# Fitting a nanobody to the charged face of a DUF3795 protein

A protein surface that mixes charged and nonpolar side chains poses a double problem. A binder must cover the nonpolar groups while giving a partner to each polar group it takes out of water, and a charge that attracts one residue may repel the next. The target here, a DUF3795 domain-containing protein from Bacillota, presents such a surface across its helices and loops.

Target sequence: MTVMKEILSKCGFRCDLCPAYSENITCDEDKKAVSEGWKRLFGFEIPPEEIECVGCHNKGNHPDNGCPVRPCAVERNIENCGFCDNFECDALKTRTGFLDDYLKKRSVDISTADYERYIVPYESRERMKSIKSKNELDNNLK

Starting nanobody: QVQLVESGGGLVQPGRSLRLSCAASGYNFSNFRKAWYRQAPGKQRELVASIRSDGFIVYADSVKGRFTISRDNGKNTVYLQMNSLKPEDTAVYYCNVGYGEYWGQGTQVTVSS

All structures are computed, and the effect of each change on binding is likewise predicted rather than measured. Numbering is sequential along each chain and follows no antibody scheme.

In the starting model, the binder's CDR1 meets target Y115, S130 and their surroundings. CDR2 engages target L103, I110, E123 and E126, and Y99 of CDR3 lies against target V120, E123, E126 and R127. Framework residues also take part. Each trial makes substitutions in the current lead, the best design so far, and is compared with it.

## The loops around target E123 and E126

Trial 1 changes E to Y at position 101 in CDR3, and predicted binding suffers greatly. Binder E101 sits near the like charge of target E6, so removing it might seem helpful. The variant has no reliable docked pose, however, and the contacts cannot say why.

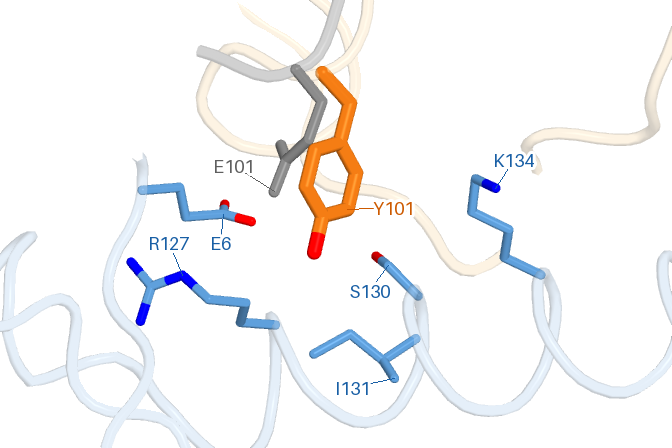
E to Y at position 101 near target E6, R127 and S130, with the old side chain gray, the new one orange and target residues blue. Throughout, dashed lines are the polar contacts of just the one model drawn; the discussion ignores those that don't recur across predictions.

Trial 2 combines Y to N at position 27, S to N at position 50 and R to F at position 52. Predicted engagement falls sharply, and no dependable pose emerges. In the lead, binder Y27 hydrogen bonds to the backbone of target S133 and K134, S50 grazes target Y115, and R52 forms a salt bridge with target E123. Phenylalanine cannot supply that charge, but the three effects cannot be separated.

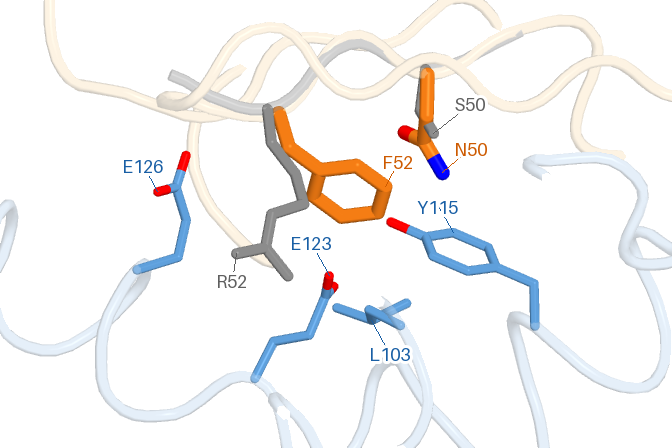
R to F at position 52 and S to N at position 50, overlaid on the earlier pose near target L103, Y115, E123 and E126.

Following trial 3, S to L at position 53 in CDR2, the target is expected to be bound less well. Binder S53 hydrogen bonds to target E126 through both backbone and side chain. Leucine lacks the hydroxyl and is bulkier, which may explain why its pose is uncertain.

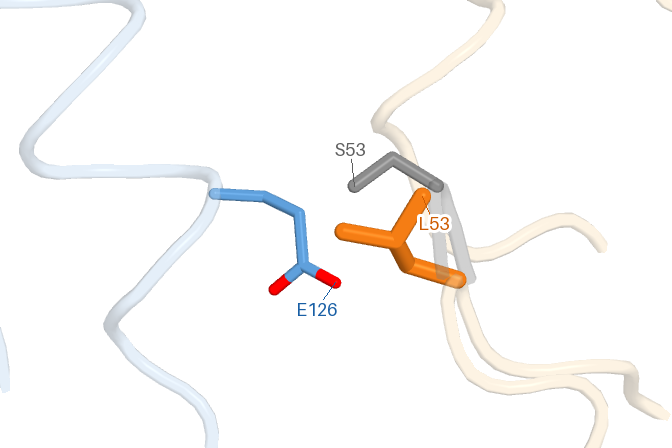
S to L at position 53 beside target E126.

With S to D at position 50 in CDR2, trial 4, predicted binding suffers. The serine only brushes target Y115, yet the variant cannot be placed with confidence. One possibility is that this spot accommodates a small neutral group more easily than a charge.

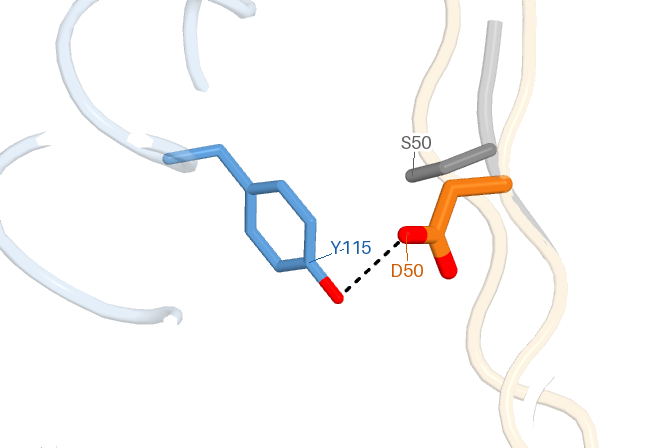
S to D at position 50 beside target Y115.

Trial 5 makes F to Y at position 32, D to T at position 54 and I to T at position 57. Modelled engagement is greatly reduced, with no trustworthy pose. Binder F32 rests on target S130, while D54 and I57 only skim target E126 and V108, respectively. These modest contacts do not explain so large a loss.

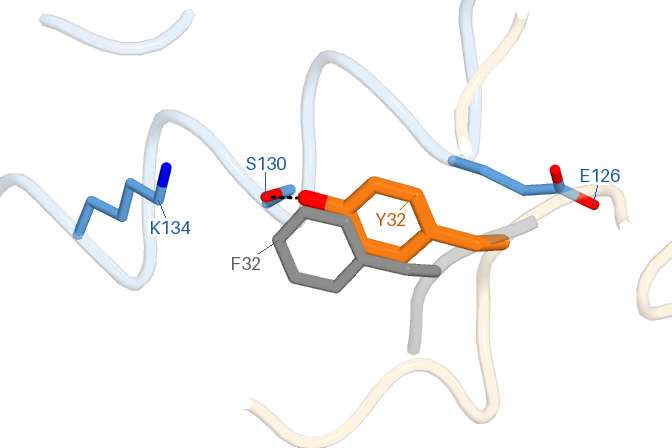
F to Y at position 32 near target E126, S130 and K134.

## The region around target Y115

After trial 6, R to Q at position 33 in CDR1, the target is predicted to be bound about as well as before. Glutamine loses the arginine's hydrogen bond to target Y115 and finds no stable partner. Binder R52 gains a salt bridge with target D100 and contact with L103, while other CDR2 contacts with target E126 and I110 lapse. The changes appear to cancel, and the lead stands.

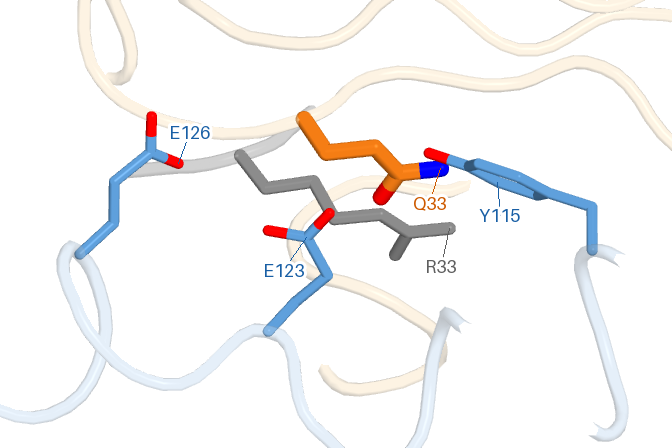
R to Q at position 33 near target Y115, E123 and E126.

Trial 7 brings F to S at position 32, R to H at position 33 and E to M at position 101, and predicted binding improves. The pose shifts. Binder H33 keeps the hydrogen bond to target Y115 and adds a backbone bond to E126. Binder M101 lies against target E126 and removes the like charge near E6, while S32 makes little contact.

Binder R52 again reaches target D100 and L103, although trial 6 suggests that this alone is not enough. No single substitution can take the credit, and all three pass into the new lead.

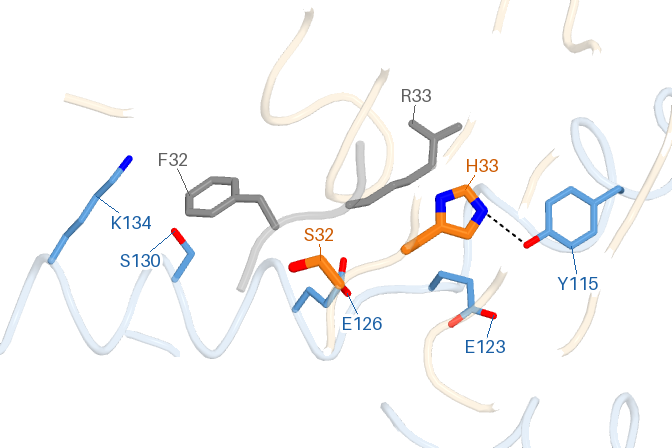
R to H at position 33 and F to S at position 32 near target Y115, E126 and S130.

Trial 8 joins S to N at position 32, S to N at position 50 and Y to R at position 99. Computed engagement drops steeply, leaving no credible pose. Both serines are marginal contacts, whereas binder Y99 covers target V120 and hydrogen bonds to E123. Losing its ring is a plausible cause, though this trial does not isolate it.

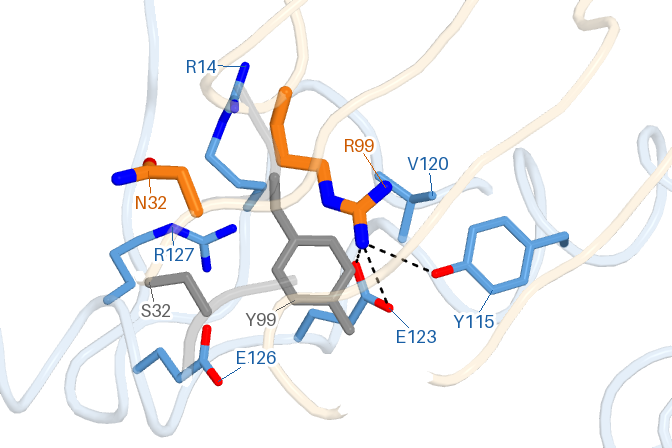
Y to R at position 99 and S to N at position 32 near target R14, V120, E123, E126 and R127.

Following Y to K at position 59 in CDR2, trial 9, weaker binding is expected. Either residue only grazes target T112. The losses lie elsewhere: binder F56 leaves target Y115, and H33 and M101 give up their contacts with target E126. The tyrosine may therefore support the binder's shape or orientation.

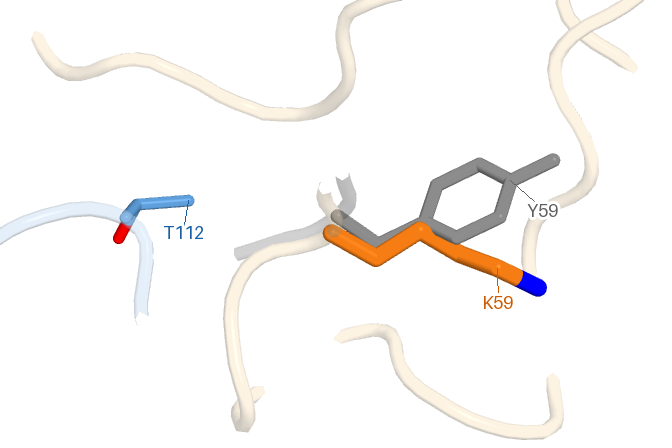
Y to K at position 59 beside target T112.

## The charges at target D100, E126 and R127

In trial 10, G to E at position 98 in CDR3, predicted binding is essentially unaffected. Glycine has only slight contact with target E126, while glutamate forms a salt bridge with target R127. However, binder H33 loses its backbone bond to target E126, and R52 leaves target L103. A new ion pair need not bring a net gain, and the lead retains glycine.

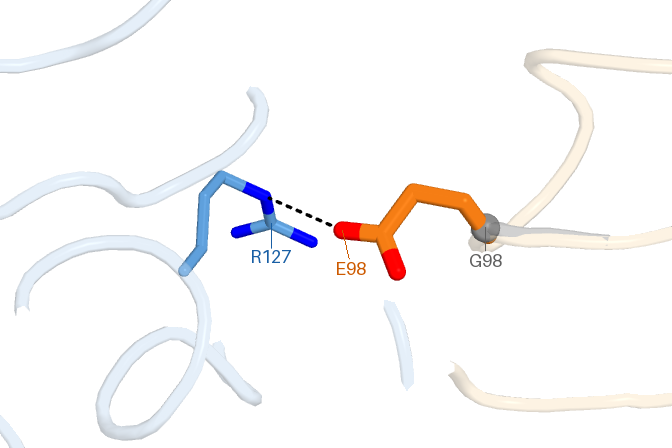
G to E at position 98 beside target R127, with the old binder overlaid on the new pose.

Trial 11 combines S to E at position 32, D to S at position 54 and M to E at position 101. Predicted engagement is much reduced. None of the new side chains holds a lasting contact, and the contacts of binder M101 and H33 with target E126 disappear. Removing binder D54 relieves a like charge near target D100, but adding glutamates around target E126 may cost more.

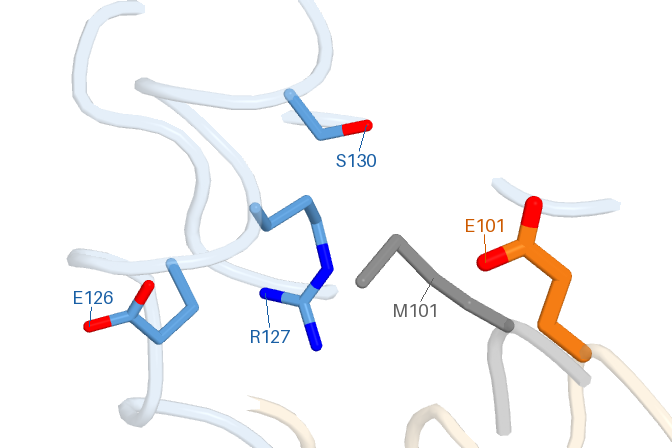
M to E at position 101 near target E126, R127 and S130.

After trial 12, with N to I at position 31, S to K at position 32 and R to T at position 52, the target is expected to be bound far less well. No reliable pose is found. Binder N31 and S32 lie at the fringe of target E126, but R52 bridges target D100 and E123. Threonine has neither the reach nor the charge for this, making it the likeliest cause, though an unproven one.

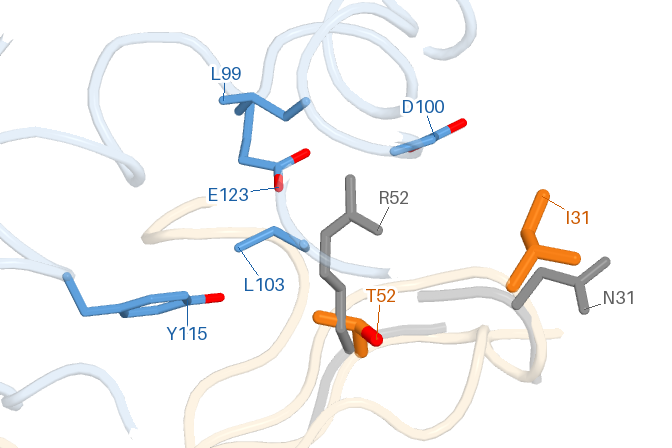
R to T at position 52 and N to I at position 31, overlaid on the earlier pose near target D100, L103, Y115 and E123.

## CDR3 between target E116 and R127

Trial 13 changes G to H at position 100, and predicted binding improves greatly. Glycine has no persistent contact, whereas histidine hydrogen bonds to target E116. Binder L47 and V58 also settle against target Y115 and I110, respectively, and the Y99 backbone bonds to target R127. An added polar anchor seems to seat the whole interface better, and this variant becomes the lead.

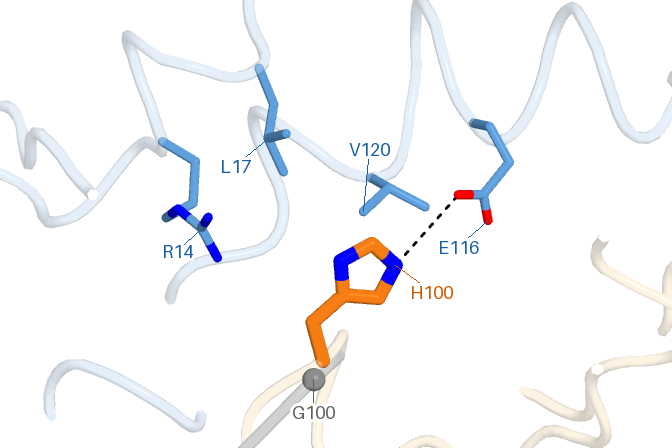
G to H at position 100 near target R14, L17, E116 and V120.

With M to D at position 101, trial 14, modelled engagement improves. Methionine offers only packing against target E126 and R127. Aspartate stays against R127 and forms salt bridges with both it and target R14, while the backbone of binder G98 also bonds to R127. These attractions apparently outweigh the like charge of nearby target E6, and the aspartate is carried forward.

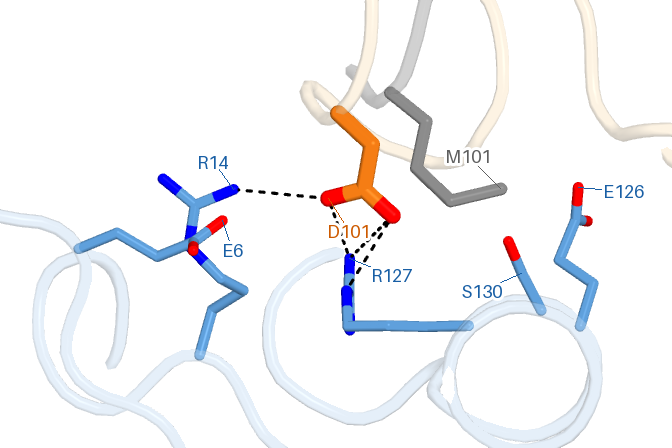
M to D at position 101 near target E6, R14, E126 and R127.

Following trial 15, Y to L at position 99, much weaker binding is predicted. Leucine still touches target V120 and E123, and its backbone bonds to target R14, but the contacts with E126 and R127 are gone. Neighboring contacts loosen too, including that of binder H33 with target E126. Nonpolar character alone seems insufficient without the broad ring.

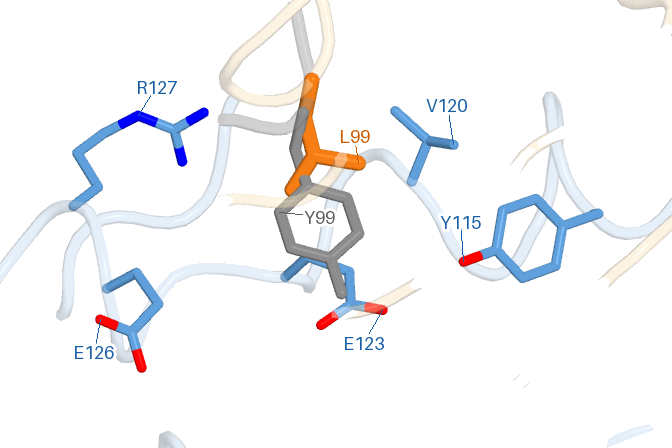
Y to L at position 99 near target V120, E123, E126 and R127.

In trial 16, D to E at position 101, predicted binding suffers. The charge is unchanged, yet glutamate keeps neither salt bridge, and the backbones of binder G98 and Y99 release target R127. One extra methylene probably misplaces the carboxylate. This fits the starting design and trial 11, where glutamate also fails to pair with the arginines.

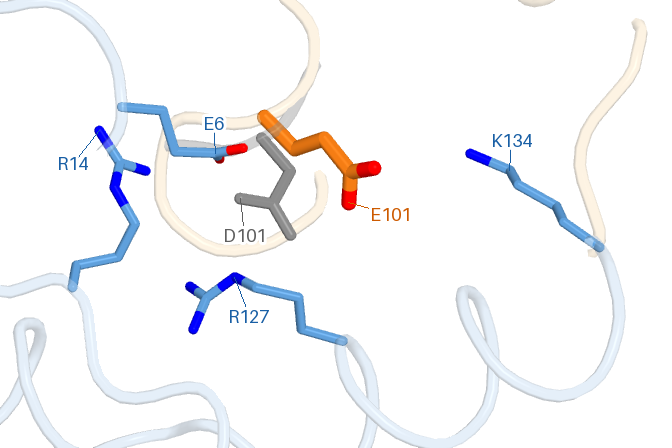
D to E at position 101 near target E6, R14 and R127.

Trial 17 changes H to F at position 100, and computed engagement falls sharply. Both rings lie against target L17, and phenylalanine also reaches V120, but it cannot hydrogen bond to target E116. Packing by binder Y37 and L47 weakens as well. Together with trial 13, this suggests that the position needs a polar ring, since bulk alone does not serve.

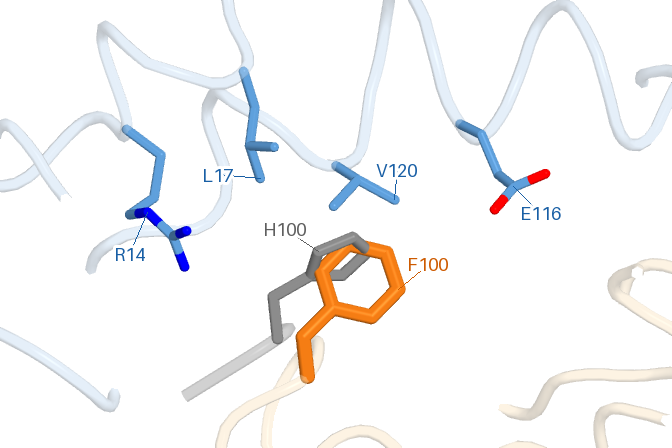
H to F at position 100 near target R14, L17, E116 and V120.

## What the target asks of a binder

The best design comes from trial 14 and differs from the start by S32, H33, H100 and D101. Its interface is modelled with confidence, and its predicted binding is far better than that of the starting nanobody.

Final sequence: QVQLVESGGGLVQPGRSLRLSCAASGYNFSNSHKAWYRQAPGKQRELVASIRSDGFIVYADSVKGRFTISRDNGKNTVYLQMNSLKPEDTAVYYCNVGYHDYWGQGTQVTVSS

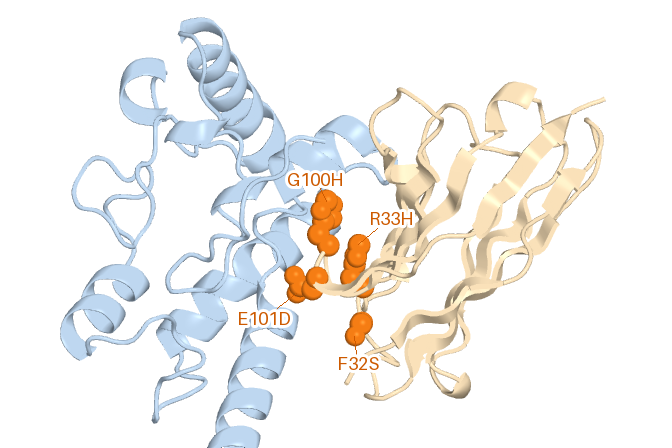
The final complex, with the target pale blue, the binder pale orange and side chains that differ from the start shown as orange spheres.

The predictions favor a closely fitted CDR3. Position 99 suits tyrosine, spread across target V120, E123 and E126. Position 100 suits histidine, which touches target L17 while hydrogen bonding to E116. Position 101 suits the short acid aspartate, placed between target R14 and R127.

Elsewhere, the favored design uses H33 to link target Y115 and E126, and R52 to pair with target D100 and E123, although neither was tested alone in this form. Binder L47, F56 and V58 cover the patch formed by target L103, I110, T112 and Y115. Framework Y37 and K64 meet target E116 and D109, respectively. These five residues were never varied.

The predictions disfavor a charge at position 50, leucine in place of S53 or Y99, lysine in place of Y59, phenylalanine at position 100, and glutamate or tyrosine at position 101. On this surface, a charge or a ring is expected to help only when its reach and hydrogen bonding match the target groups around it.